# Shaping a minibinder for a mycobacterial HotDog domain

A tryptophan in a loop is the most distinctive residue of this site, which also takes in a helix and a neighbouring strand. The target is an acyl-CoA thioesterase-like N-terminal HotDog domain-containing protein from Mycobacteriaceae, and its partner is a 91-residue minibinder.

Target sequence: MTDSYYELIDDADPLGEKFAATDLVRGTWSASIQHGAPVSALLVRALQRCAWREDTRLSRVVVDLIGAVPADGDLWVSSRIERGGKQIELVSAELAAPGPDGRPRTVARASGWRLGRVCLM

Starting binder: RYRVRIGNNDDDGIIFAPNFFDDDDARRIEPEDIDDPEVAEEFADLYVEAESDDLPEAAAAAVEVVEEFLERHGLRGVVITRVVLDFEDDD

In silico complex, binder last:
């Protein structure tokens, strides 16, 4: 699913993983702007991959669509652990896109809680 | 296998903004902001589940249902600005 929306271009960019979007991300109301479903999937992917631990699961995620996400041009996704822990972690991710001046700006972000699976193993 | 749900409940709700892309300020839209009372009732009771072996896919599918609701009811120029996704394991 995410691979049909985006192509990973560079995983070593200083701003995070760099992506190019496919035509499948184009919004119904405007072909120049992405709809929310692909953006949400991309951010959830970033949360899931961030310092992933096999004994955890992603639970509650909040996705904020801060501004219009251009359907064309480069995209950068970064993530980090906001709060570490053995049983509970808070992870965040941000999506950046070129602004009107061509400089990357955060246009969407997500945060998610990861919970330990110890009692279920 | 993962299940994700989106609820438009009192705690967090789904946040929509009117025509965010025309430089209008984003704002939350509550069920009370919808003129058609039948649509407002459906929005207030909106509950979405999606299931997939792939977590990002489940998230996209769930958000897509919300977007289809907006299209079906002609809520043009209103975009999702925040979605709360609750992921649960099967079993």
């Amino acid at each position: 699913m995410t691979d049909s929306y985006y192509e990973l271009i560079d995983d070593a960019d200083p701003l995070g993983e760099k992506f190019a979007a496919t035509d499948l991300v184009r919004g119904t109301w405007s072909a120049s702007i992405q709809h929310g479903a692909p953006v949400s999937a991309l951010l959830v992917r970033a949360l899931q991959r961030c310092a992933w631990r096999e004994d955890t699961r992603l639970s509650r995620v909040v996705v904020d669509l801060i501004g219009a996400v251009p359907a064309d041009g480069d995209l950068w996704v970064s993530s980090r652990i906001e709060r570490g822990g053995k049983q509970i972690e808070l992870v965040s991710a941000e999506l950046a896109a070129p602004g009107p001046d061509g400089r990357p700006r955060t246009v969407a972000r997500a945060s998610g809680w990861r919970l330990g699976r110890v009692c279920l193993m | 296998r993962y299940r994700v749900r989106i609820g438009n409940n009192d705690d967090d709700g789904i946040i929509f903004a009117p025509n965010f892309f025309d430089d209008d300020d984003a704002r939350r839209i509550e069920p009370e902001d919808i003129d058609d009372p039948e649509v407002a009732e459906e929005f207030a009771d909106l509950y979405v589940e999606a299931e997939s072996d792939d977590l990002p896919e489940a998230a996209a599918a769930a958000v897509e249902v919300v977007e289809e609701f907006l299209e079906r009811h002609g809520l043009r120029g209103v975009v999702i600005t925040r979605v709360v996704l609750d992921f649960e394991d099967d079993d």

At the start, the binder's fourth strand pairs with the target's strand from S59 to L65, while its second helix lies against the target's helix around A37 and V44. Each variant is compared with the reference, the best design so far. All structures and effects on binding are computed, so they are plausible estimates rather than measurements.

## What do P to F at position 56 and A to L at position 59 do?

Together they are predicted to impair binding. In the binder's second helix, P56 rests against the target's A41, V44 and R45, and A59 against V44. The larger F56 meets the target's M1, Y5 and P38 instead, and L59 meets A37, S40 and A41. The binder's L55 also loses the target's Q48 and L58, suggesting that the added bulk displaces the helix. The starting design remains the reference.

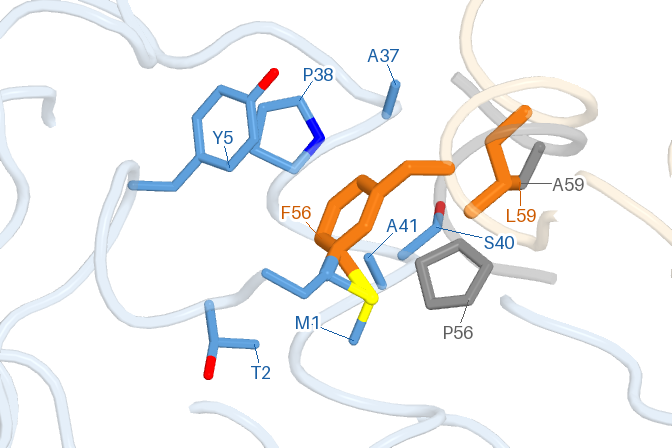
P to F at position 56 and A to L at position 59, with the old binder laid onto the new pose, old side chains in gray, new ones in orange, and target residues including M1, Y5, A37 and A41 in blue. Throughout, dashed lines are the polar contacts of just the one model drawn; the discussion ignores those that don't recur across predictions.

## What comes of R to Y at position 82 and D to Y at position 89?

Predicted binding stays about the same, and neither is kept. Both sit on the pairing strand and give up salt bridges, with the target's D64 and R117 respectively. Y82 still lies against D64, Y89 hydrogen-bonds to the backbone of the target's L58, and the binder's D91 gains a salt bridge with the target's R57. Gains and losses may roughly cancel.

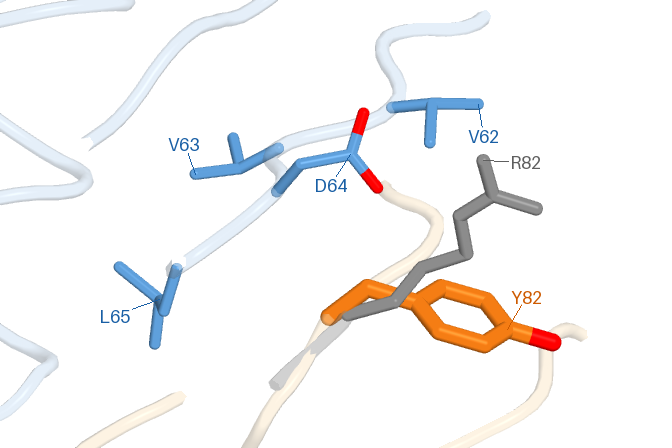
R to Y at position 82, beside the target's V62, V63, D64 and L65.

## How do I to Y at position 80 and F to H at position 87 fare?

This variant is predicted to impair binding severely and is dropped. In the reference's pairing strand, I80 touches the target's L65, while F87 nestles among V44, L58, S59 and V61. The variant cannot be placed reliably, so its contacts are unknown. More polar side chains probably suit these greasy patches poorly, though either substitution could be responsible.

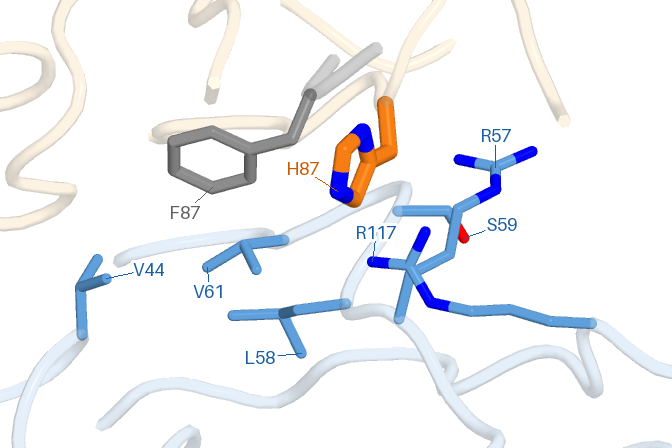
F to H at position 87, laid onto the earlier design's pose, near the target's V44, L58, S59 and V61.

## What about D to N at position 12 and E to L at position 71?

They leave predicted binding essentially unchanged, and the reference stands. The binder's loop residue D12 has a salt bridge with the target's R60, which neutral N12 loses. In the second helix, L71 still touches the target's W29 but lacks the glutamate's hydrogen bond to T28. Neither polar contact appears essential.

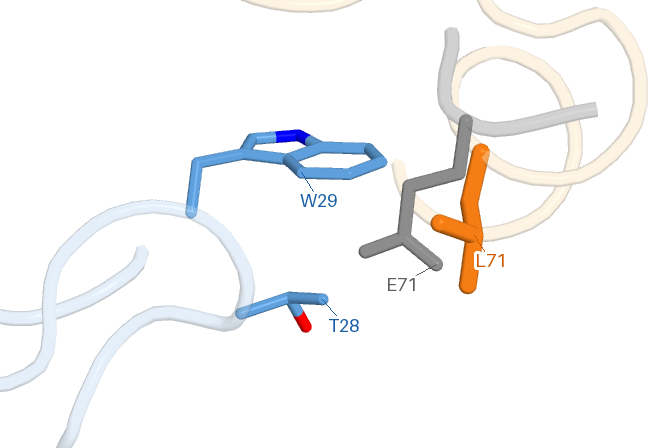
E to L at position 71, with the target's T28 and W29.

## Does D to G at position 11 matter?

It is predicted to improve binding, and this variant becomes the reference. Neither residue at this loop position holds a steady target contact. Elsewhere, the binder's V83 gains contact with the target's V63, while the binder's D12 and P56 lose the target's R60 and V44, respectively. Glycine may relax the loop or ease repulsion within a run of aspartates.

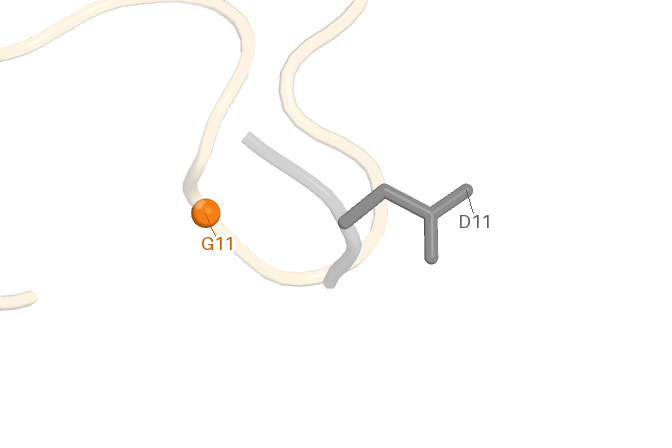
D to G at position 11, with the old binder laid onto the new pose and no target residue near enough to draw.

## What does E to N at position 71 change?

Binding is predicted to stay much as it is, so E71 remains. The shorter, neutral asparagine touches the target's W29 from the second helix, as the glutamate does. That contact seems not to need a negative charge.

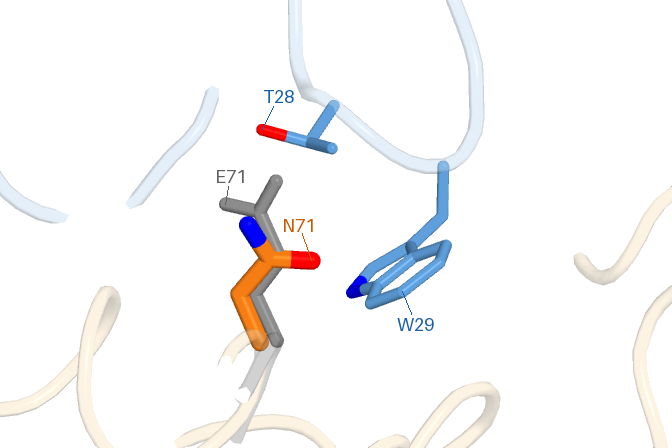
E to N at position 71, next to the target's T28 and W29.

## What follows from P to Y at position 18 and D to L at position 89?

The pair is predicted to improve binding, and both join G11 in the reference. Position 18, in the binder's second strand, has no steady target contact before or after. On the pairing strand, D89 has a salt bridge with the target's R57, whereas L89 only grazes R57 and R117. The binder's P56 regains the target's V44, while its E71 and V84 lose the target's W29 and V62. Tyrosine and leucine generally suit strands better than proline and aspartate, which may steady the fold, but their shares cannot be separated.

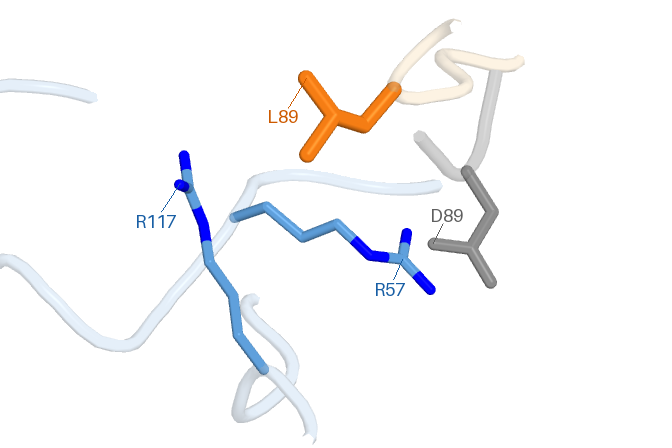
D to L at position 89, with the target's R57 and R117.

## How does P to A at position 31 fare?

It is predicted to impair binding, leaving the reference as it is. Neither residue in this binder loop steadily touches the target, so the contacts offer no explanation.

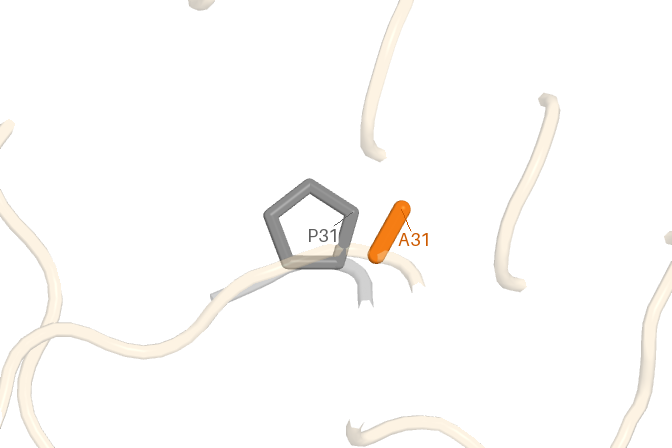
P to A at position 31, with no target residue close enough to show.

## What if I to E at position 15 accompanies P to A at position 31?

This combination is predicted to improve binding, and both substitutions are carried forward. Since A31 alone is unfavorable, the gain points to E15 in the binder's second strand, at least when A31 is present. Neither position has a steady target contact before or after, so the effect may run through the binder's own fold or charge.

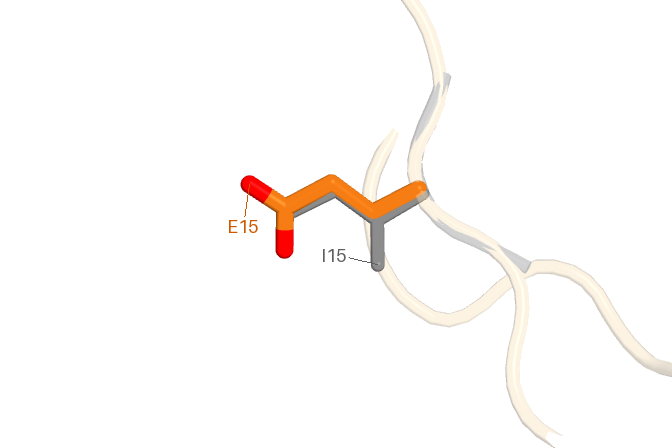
I to E at position 15, with no target residue within drawing range.

## What do E to V at position 57 and V to L at position 79 do?

They make little difference to predicted binding and are not adopted. In the second helix, E57 rests on the target's M1, which V57 only brushes. On the pairing strand, valine and leucine at position 79 both skim the target's W29. Such peripheral contacts probably contribute little.

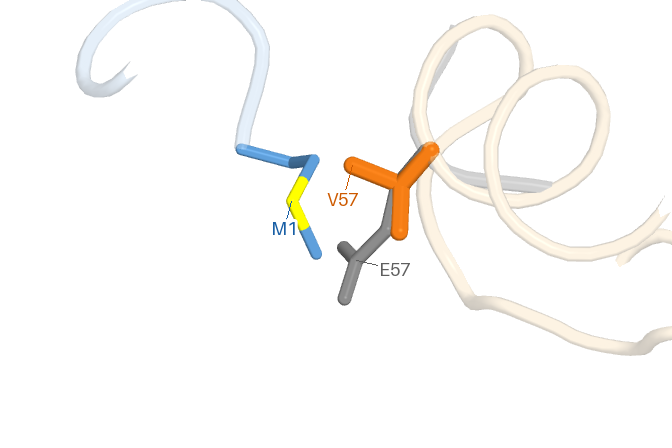
E to V at position 57, beside the target's M1.

## What is the effect of L to R at position 75?

Arginine here is predicted to impair binding greatly, so L75 stays. The leucine, in a binder loop, makes only glancing contact with the target's W29, and the arginine holds no steady contact. Its neighbours let go of W29 too: R76 loses its packing and V78 its backbone hydrogen bond, although E71 gains a hydrogen bond to the target's T28. The leucine may hold this loop in shape against the tryptophan.

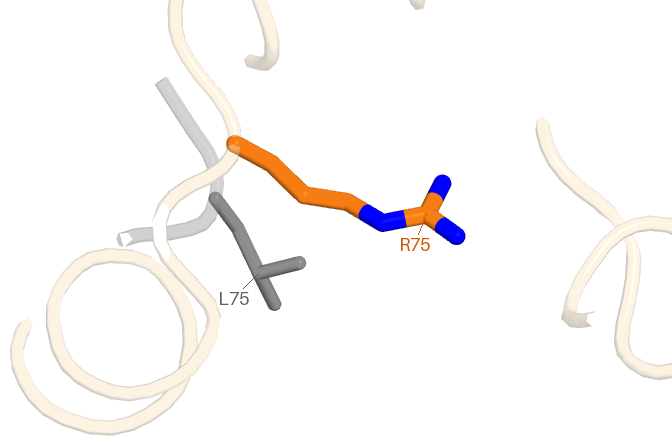
L to R at position 75, with no target residue near enough to appear.

## How do F to E at position 20 and P to A at position 56 turn out?

They are predicted to impair binding, and both are set aside. The binder's loop residue F20 lies against the target's I66, a hydrophobic contact that charged E20 gives up. In the second helix, A56 keeps the target's A41 and R45 but loses V44. Either loss of nonpolar packing could account for the result.

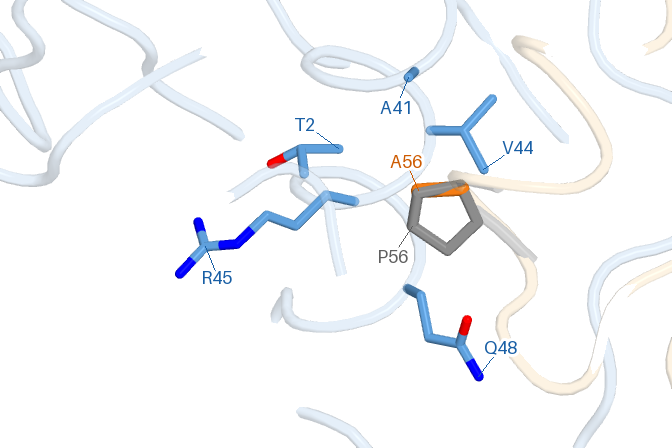
P to A at position 56, near the target's A41, V44, R45 and Q48.

## Does G to Y at position 77 make a difference?

Predicted binding holds about level, and the reference keeps G77. From this binder loop, tyrosine settles against the target's W29, which glycine scarcely reaches. The added contact may be offset by the loss of glycine's backbone freedom.

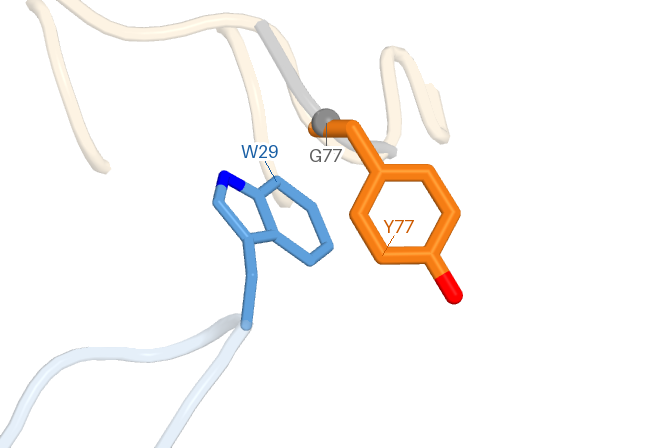
G to Y at position 77, with the target's W29.

## What about V to M at position 78?

The substitution is predicted to impair binding and is not kept. Both residues make the same backbone hydrogen bond to the target's W29, so the contacts do not explain it. Branched valine may support this end of the binder's pairing strand better than flexible methionine.

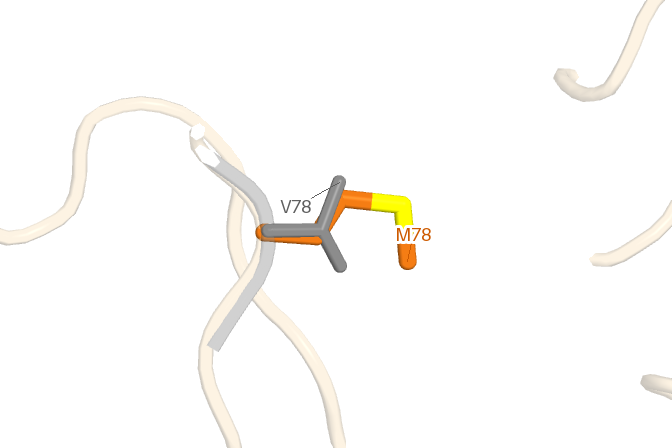
V to M at position 78, with no target residue close enough to draw.

## What comes of L to S at position 75 and G to D at position 77?

Together these are predicted to impair binding, and the reference is unchanged. Both loop positions lose their faint contact with the target's W29, and the binder's V78 loses its backbone hydrogen bond to it. That bond also disappears with arginine at position 75, which fits a structural role for leucine, though D77 may contribute here.

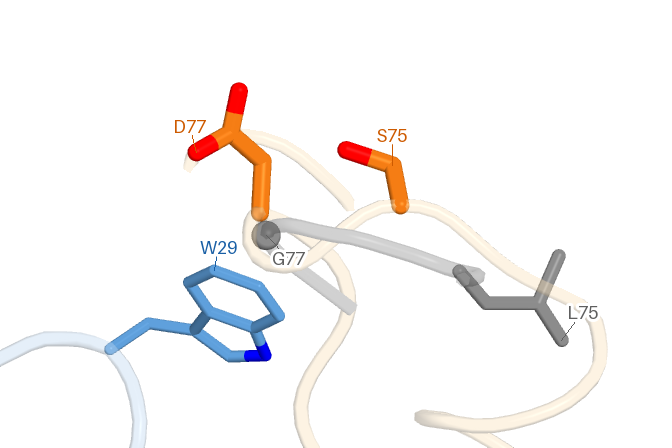
G to D at position 77 and L to S at position 75, with the target's W29.

## What happens with A to W at position 59 and V to M at position 84?

The variant is predicted to impair binding and is left behind. In the second helix, A59 touches only the target's V44, whereas W59 also reaches V61 and V63 and hydrogen-bonds to S40. On the pairing strand, position 84 trades the target's R60 for V62. New hydrogen bonds form elsewhere, but the binder's L55, V63 and V83 lose the target's L58, G36 and V63, respectively. Tryptophan may wedge the surfaces apart, although the methionine could also be responsible.

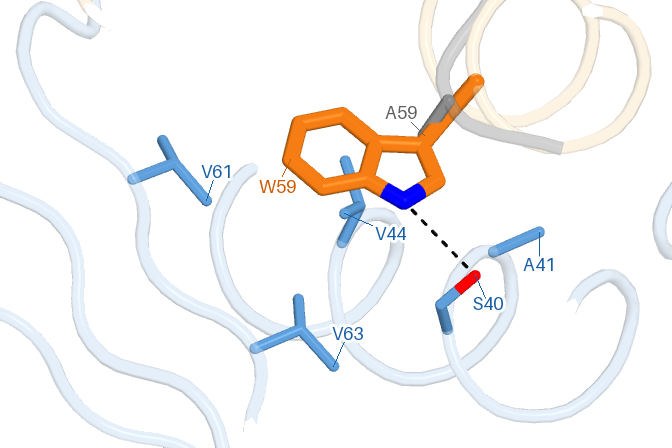
A to W at position 59, among the target's S40, A41, V44, V61 and V63.

## Which design comes out on top?

The best design carries D to G at position 11, I to E at position 15, P to Y at position 18, P to A at position 31 and D to L at position 89. Together these are predicted to improve binding greatly over the start, and the interface is modelled with confidence.

Final binder: RYRVRIGNNDGDGIEFAYNFFDDDDARRIEAEDIDDPEVAEEFADLYVEAESDDLPEAAAAAVEVVEEFLERHGLRGVVITRVVLDFELDD

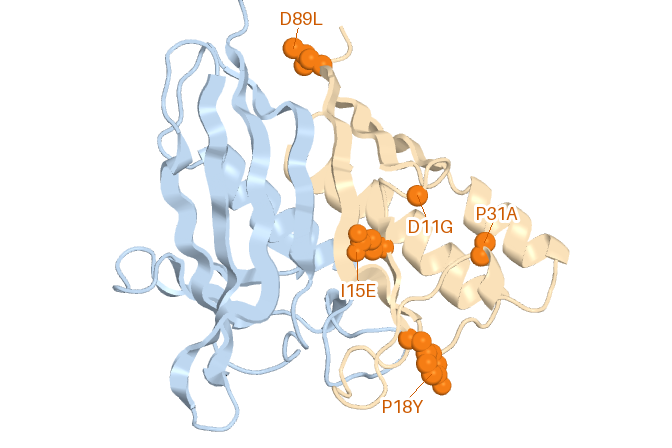
The whole final complex, with the target in pale blue, the binder in pale orange and the side chains that differ from the start as orange spheres.

## What does this target want from a binder?

The predictions favor a binder strand whose T81, V83, L85 and F87 pair by backbone hydrogen bonds with the target's L65, V63, V61 and S59. Hydrophobic I80 and F87 appear worth preserving, and R82 and D86 complement the charges of the target's D64 and R60.

In the binder's helix, they favor compact P56 and A59 against the target's V44, with L55 alongside and E67 hydrogen-bonding to the target's H35. In its loops, aromatic F20 and F21 cover the target's I66 and I33, while L75 seems to position R76 and V78 against the target's W29.

Variants with bulky residues at position 59, polar or charged ones at 20 or 75, or methionine at 78 all fare worse in the predictions, though most carry a second substitution. None of the retained substitutions makes a steady target contact, so the predictions favor preserving the central interface and refining the binder around it.